Designing a helical minibinder against V-type sodium ATPase subunit G

The surface to be covered on this target, subunit G of the V-type sodium ATPase from Bacillota, is a mostly hydrophobic stretch of beta sheet flanked by helices and loops. A 67-residue minibinder lies across it with two helices.

Target sequence: MYRIGIIGDRESVLCFKAVGFDVSDTTEYEEARLALENFASKNYAIIYVTEQIAKMLESEIEMYKESPTPAIIVIPNNRGSDGMGMRAIIKSVERAVGADILFKDE

Starting binder: GEEEEEEEEEERRRQLRFLIAAFEAAIDKLQELIENAEEGSEEGEELRDLLKRVKKAHRKILEALEQ

The two are predicted to dock like this:
Amino acid sequence: MYRIGIIGDRESVLCFKAVGFDVSDTTEYEEARLALENFASKNYAIIYVTEQIAKMLESEIEMYKESPTPAIIVIPNNRGSDGMGMRAIIKSVERAVGADILFKDE
Amino acid sequence: GEEEEEEEEEERRRQLRFLIAAFEAAIDKLQELIENAEEGSEEGEELRDLLKRVKKAHRKILEALEQ
Repeated sequence: MYRIGIIGDRESVLCFKAVGFDVSDTTEYEEARLALENFASKNYAIIYVTEQIAKMLESEIEMYKESPTPAIIVIPNNRGSDGMGMRAIIKSVERAVGADILFKDE
Repeated sequence: GEEEEEEEEEERRRQLRFLIAAFEAAIDKLQELIENAEEGSEEGEELRDLLKRVKKAHRKILEALEQ
């Protein structure tokens, strides 16, 4: 089963965990490179990266342009609230839409 | 109090809008991948299954924003 992953800073990516994306929250080059490599070695149709991660991994991302999957989608970085905790954000999204709505079979 | 509840609601809506934009990008990309997949291929079928899940989640996120 194809999945969707995302790599980026915590504020940009953590709400995606609530809806079923596989999340790697990092701002460091080596961690981001390993996350991309790890996702790409598995069944991921889409890997999102924030703009900052896309800049850091420009050459690595280029390596995937010849293959239809994984498709690398760049998204803007999300500033988020002025200090609201990540647990509260996740809980709020889960309450609104339901946890893991992408891959929770019903 | 009241100020904190308004900030939490604004943050919830901001996160939902951020998710919506990302899901719309995924829908567009998945449609493109499906269009280019070989007819009858297992890859194409798996992409269509994923697109169906993404569209369903997209609708739920849109509904949550309306609340």

All structures and binding outcomes here are computed, not measured. Each candidate adds substitutions to the baseline, meaning the best design so far, and is discarded unless I say it is kept. Target residues are labelled as such, and all others are the binder's.

F18T+A25L+K29D makes the binder far weaker in prediction. In the baseline, F18 nestles among target S12, F16, I75, P76 and N78, A25 grazes target I73, and K29 lies against target A71 and I73. The candidate cannot be placed reliably, so lost packing from the shorter side chains at 18 and 29 is only a possible cause.

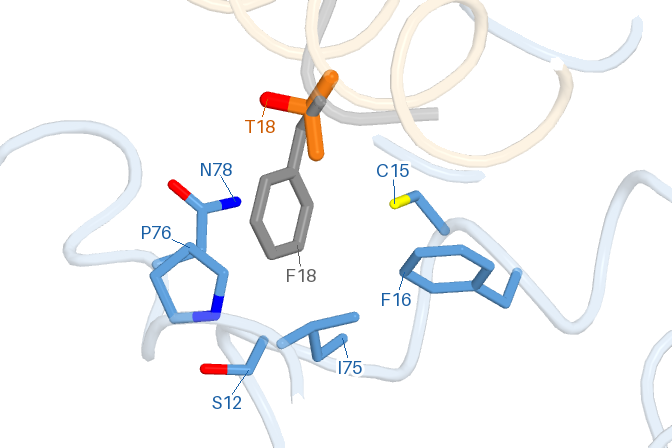
F18T overlaid on the baseline pose near target F16, I75 and P76, with the old side chain gray, the new one orange and target residues blue. The close-ups each come from a single predicted structure, whose polar contacts are dashed; the discussion ignores those that don't recur across predictions.

Relative to the baseline, L19T+E46R is predicted to bind worse. L19 in helix 1 touches target C15, F16 and V19, while threonine reaches only target F16. Position 46 meets target Y2 either way, which points to the small polar threonine as a poor match for a greasy patch.

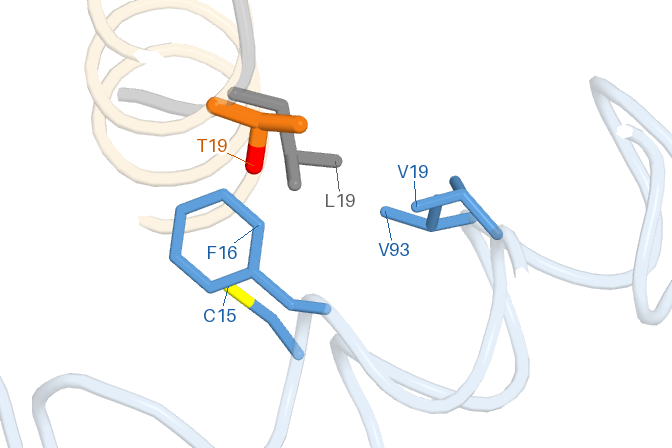
L19T beside target C15, F16, V19 and V93.

With L16F+L19V+A22M, the computed verdict is impaired binding. Phenylalanine finds target V93 and methionine adds target I75, but valine leaves target C15, F16 and V19 for target I90. Q15 also loses its hydrogen bond to target N78. A short, beta-branched residue at 19 is again a suspect.

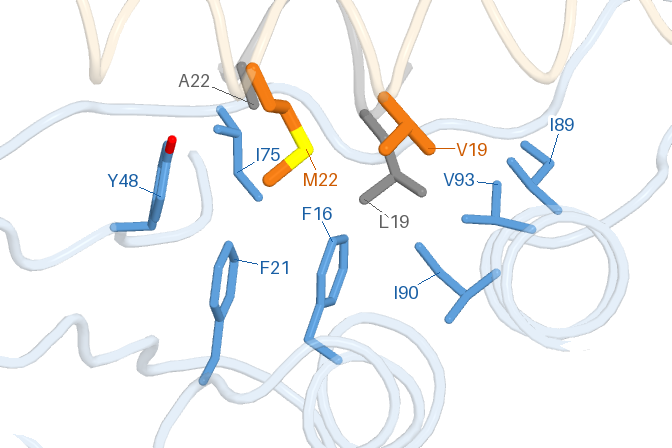
A22M and L19V among target F16, Y48, I75 and I90.

R12E+R13K leaves predicted binding about where it was. Position 12 trades packing against target S92 for a hydrogen bond to it, and neither residue at 13 holds a lasting contact. This polar edge seems to tolerate either charge.

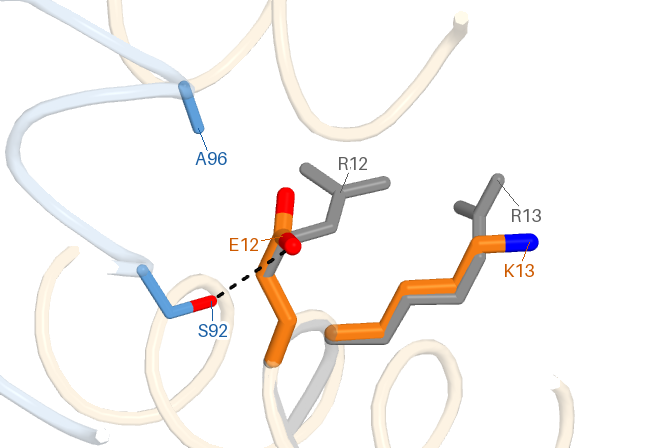
R12E and R13K with target S92 and A96.

Compared with the baseline, L16I+R53M is expected to bind far worse. L16 only brushes target V97, whereas R53 in helix 2 rests on target M1, L102 and F103, hydrogen bonds to the target L102 backbone and pairs with target D105. Methionine cannot replace those polar interactions, a plausible cause, though the candidate has no dependable pose to inspect.

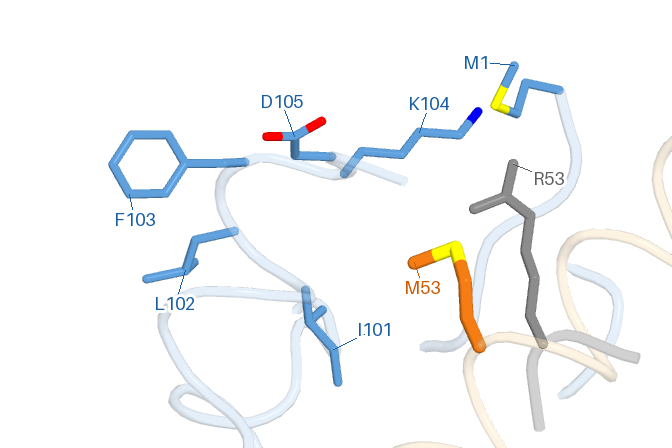
R53M near target M1, L102, F103 and D105.

Introducing E8H+K56L brings a large predicted impairment. E8 leans on target M84 and K56 skims target E106, while neither replacement keeps a steady contact. V54 also slips off target L102, and F18 off target S12. These modest losses hardly explain so large a drop.

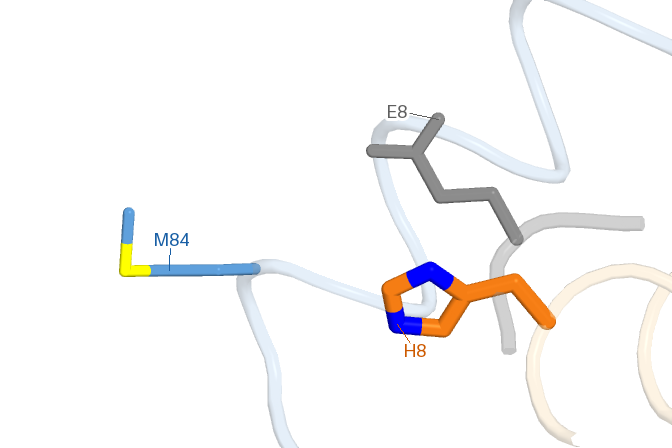
E8H with target M84.

E11I+E43D renders the modelled binder neither stronger nor weaker. Isoleucine gives up target G80 and a hydrogen bond to the target S81 backbone, but keeps target I89 and adds target M84. The shorter D43 scarcely reaches target Y2, while R14 gains a hydrogen bond to the target G80 backbone. The gains and losses may cancel.

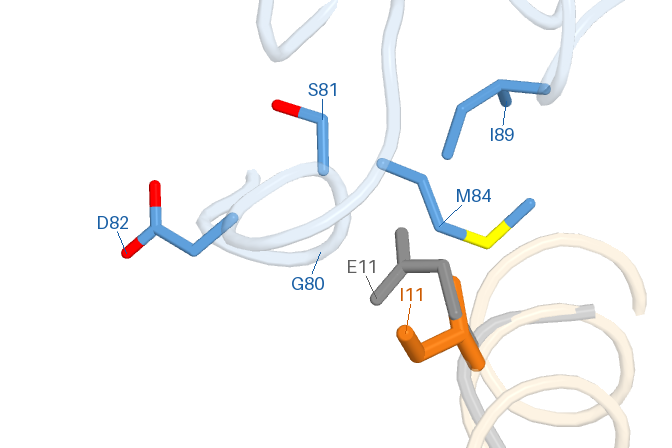
E11I near target G80, S81, M84 and I89.

Against the baseline, F18Q+F23L is predicted to bind better. Glutamine only grazes target F16 and N78, where the ring packed broadly, and L23 keeps target F21 while releasing target V19 and L102. Thinner contacts do not explain a gain, although smaller side chains might let helix 1 seat more comfortably. Both substitutions are kept in the new baseline.

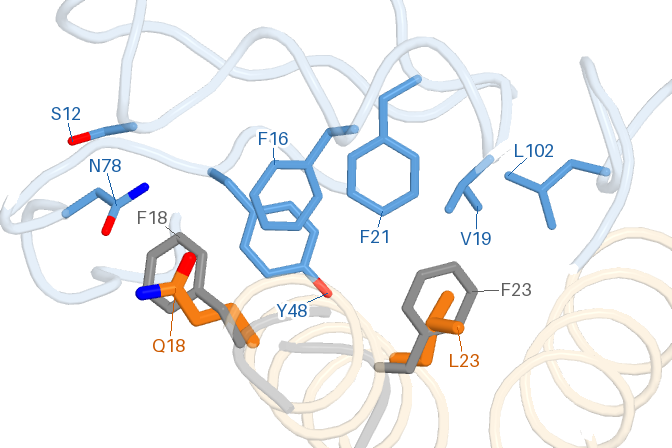
F18Q and F23L among target F16, V19, F21, N78 and L102.

If L23I+K29G+L33W is introduced, predicted binding falls sharply. The baseline has L23 on target F21, K29 on target I46 and A71, and L33 on target P68 and T69. No trustworthy pose emerges for the candidate. Glycine may loosen the helix and tryptophan may crowd the target loop, but the effects cannot be separated.

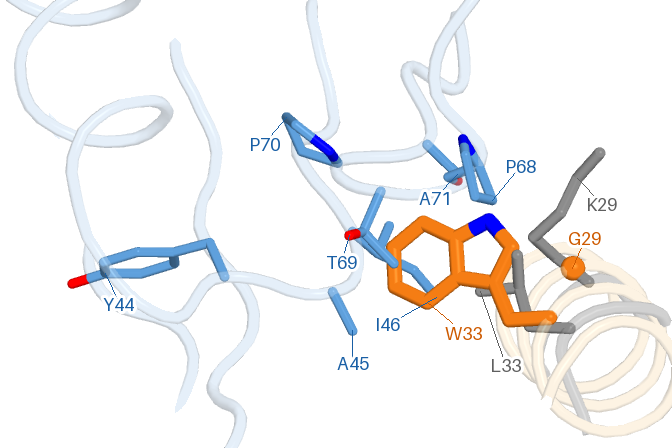
L33W and K29G overlaid on the baseline pose near target I46, P68, T69 and A71.

E7R+L16I+L33Y makes the binder far less potent in the model. Tyrosine retains target P68 and T69 and adds hydrogen bonds to the backbone of target P68 and A71. Positions 7 and 16 lose their faint contacts, E8 leaves target M84, and A25 leaves target I73. The cause is unclear, but extra hydrogen bonds evidently guarantee nothing.

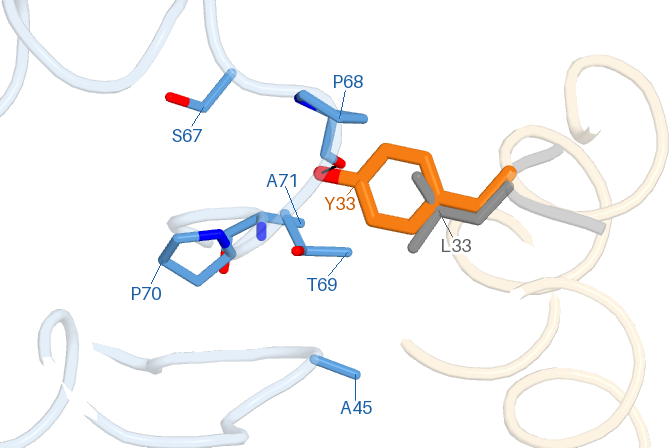
L33Y beside target P68, T69 and A71.

Relative to the baseline, E46N+A64H is expected to bind much worse. Asparagine barely reaches target Y2, where glutamate packed, and histidine adds target S92 to the existing contact with target A96. R12 moves from target S92 to target I89, and E8 and E11 leave target M84. Histidine may be displacing the start of helix 1.

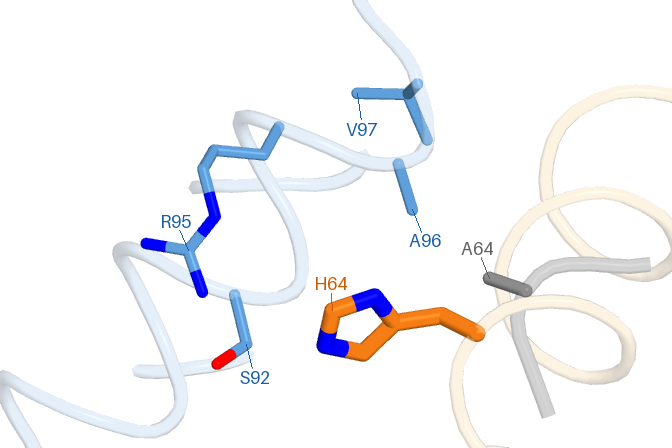
A64H near target S92, R95, A96 and V97.

For A22L+A25K+I61T, the computed verdict is impairment. L22 adds target I75 and position 25 stays on target I73, but T61 holds only target V97, losing target I101. Less hydrophobic cover at 61 or crowding at 22 could be responsible.

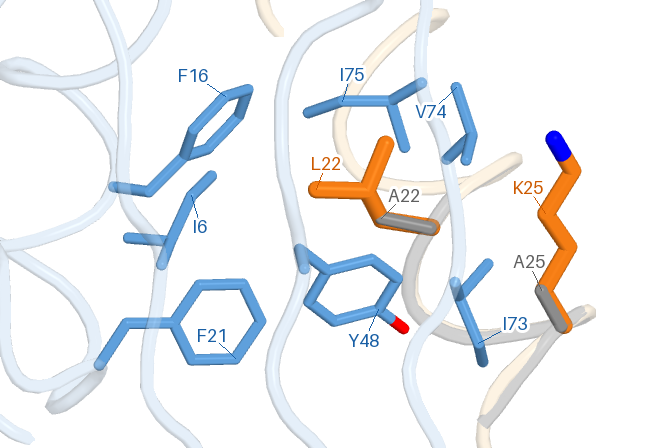
A22L and A25K among target F16, Y48, I73 and I75.

Q31E+E43P+R53K weakens predicted binding. Position 31 stays out of contact, while proline forfeits the hydrogen bond and most of the packing with target Y2. Lysine forms a salt bridge with target E106 but lacks arginine's hydrogen bond to the target L102 backbone, hinting that charge alone is not enough at 53.

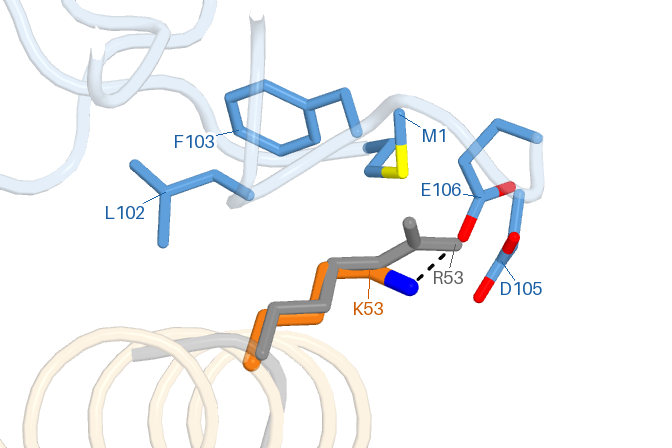
R53K near target L102, F103 and E106.

Next to the baseline, E11L+A22G is predicted to bind far worse. Leucine touches target M84 and I89 just as glutamate does. Glycine keeps the backbone hydrogen bond to target Y48 but has no methyl group to tuck against target F16 and Y48. Since isoleucine was tolerated at 11, A22G is the likelier culprit.

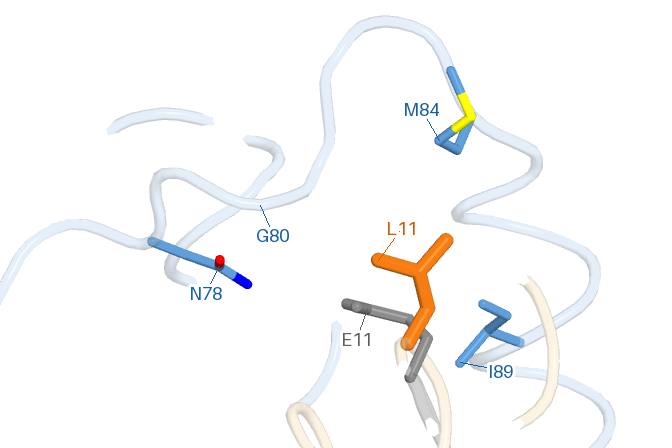
E11L with target N78, G80, M84 and I89.

With Q15E+E43D+L50T, modelled binding is severely impaired. E15 exchanges target C15 for a hydrogen bond to target S81, and D43 still hydrogen bonds to target Y2. Threonine bonds to the target Y2 backbone but abandons leucine's packing on target Y2, I4 and F103, probably a poor trade on this hydrophobic surface.

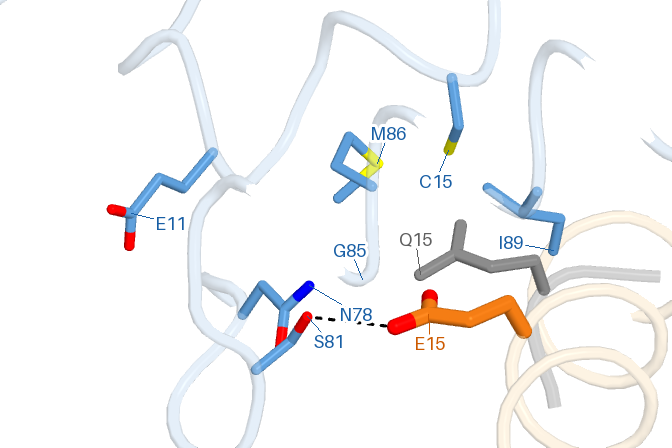
Q15E near target C15, N78, S81 and I89.

E11K+Q18L+L50Q renders the binder far weaker in prediction. Lysine leaves target M84 and I89 and merely brushes target D82, while L18 picks up target P76. Q50 keeps target I4 but loses target Y2 and F103. A polar residue at 50 again accompanies a large drop, though the other substitutions may contribute.

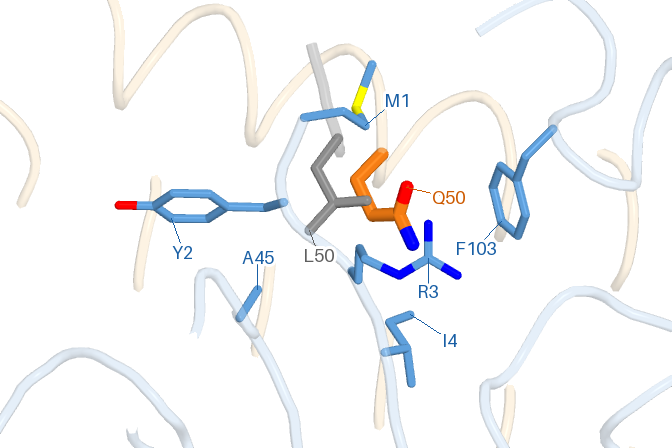
L50Q beside target Y2, I4 and F103.

Compared with the baseline, L19M+L33Q is expected to bind better. The long, flexible methionine keeps target F16 and exchanges target V19 for target C15 and V93, bridging the flanking helices. Glutamine stays on target P68 and hydrogen bonds to the backbone of target A45 and P68, while Q18 gains a bond to the target P76 backbone. Either substitution could supply the gain, and both join the baseline.

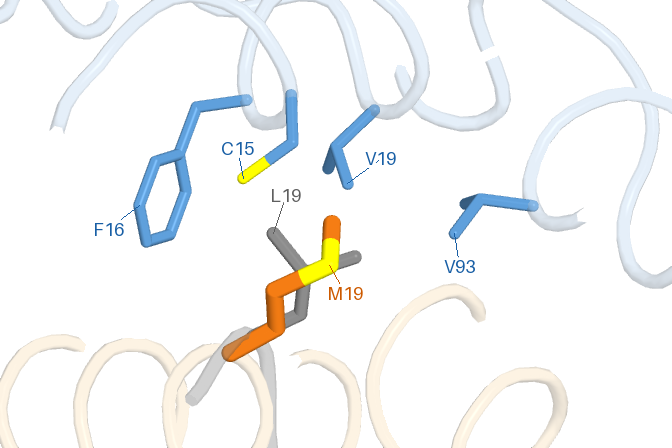
L19M among target C15, F16, V19 and V93.

If Q33L+V54I is introduced, the prediction is a large impairment. Leucine returns to target P68 and T69 but cannot make glutamine's hydrogen bonds, and Q18 loses its bond to target P76. Position 54 switches from target L102 to target I4. This fits a useful role for Q33 without clearing V54I.

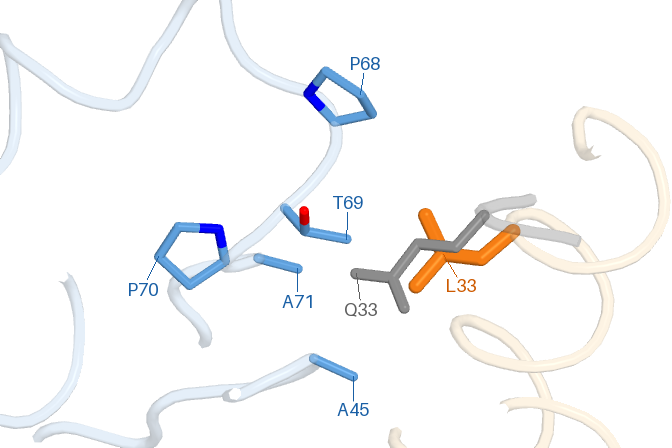
Q33L near target A45, P68 and T69.

A26G+A57I+A64L makes the binder more potent in the model. Where A57 touched only target I101, isoleucine reaches target V19, V97, D100 and L102. L64 settles on target S92 and V93, where alanine skimmed target A96 and V97, and G26 recovers a backbone hydrogen bond to target Y48. The larger helix 2 residues plausibly fill empty space while glycine lets helix 1 approach closely. All three are kept.

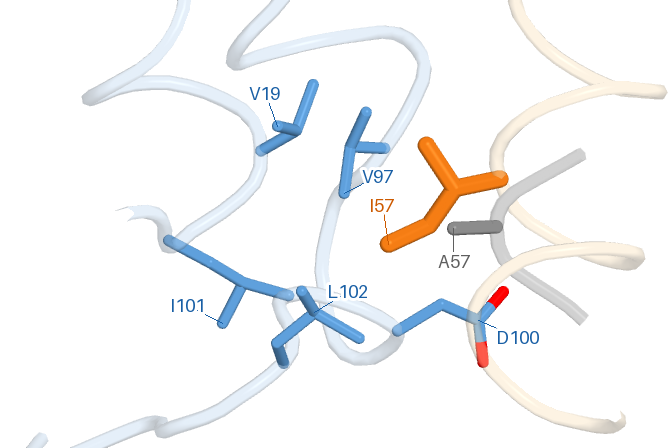
A57I among target V19, V97, D100, I101 and L102.

That candidate is the best overall. It carries F18Q+L19M+F23L+A26G+L33Q+A57I+A64L, has a confidently modelled interface, and is predicted to bind far better than the start.

Final binder: GEEEEEEEEEERRRQLRQMIAALEAGIDKLQEQIENAEEGSEEGEELRDLLKRVKKIHRKILELLEQ

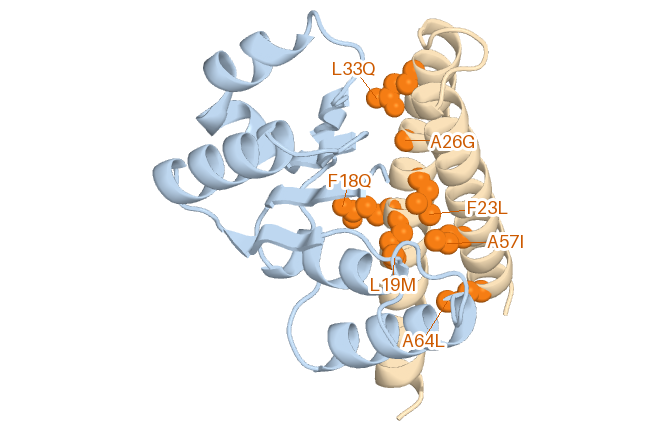
The final complex, with the target pale blue, the binder pale orange and side chains that differ from the start as orange spheres.

Because substitutions always came in groups, preferences at single positions are inferences. The predictions favor a hydrophobic center built from aliphatic side chains and methionine. On helix 1, that means M19 between target C15, F16 and V93, L23 on target F21 and L30 on target I46. On helix 2, it means L50 on target Y2 and I4, V54 on target L102, and I57, I61 and L64 along the target helix bearing V93 and V97. Facing target Y48, they favor small residues, alanine at 22 and glycine at 26.

Around that center, the predictions favor polar side chains that reach target backbone, namely glutamine at 18 and 33 and arginine at 53, along with the long lysine at 29. Positions 12 and 13 look permissive. The choices to avoid, judging by the candidates they appear in, are short beta-branched residues at 19, glycine or bulk at 22, aspartate or glycine at 29, aromatics at 33, and polar residues at 50 or 61.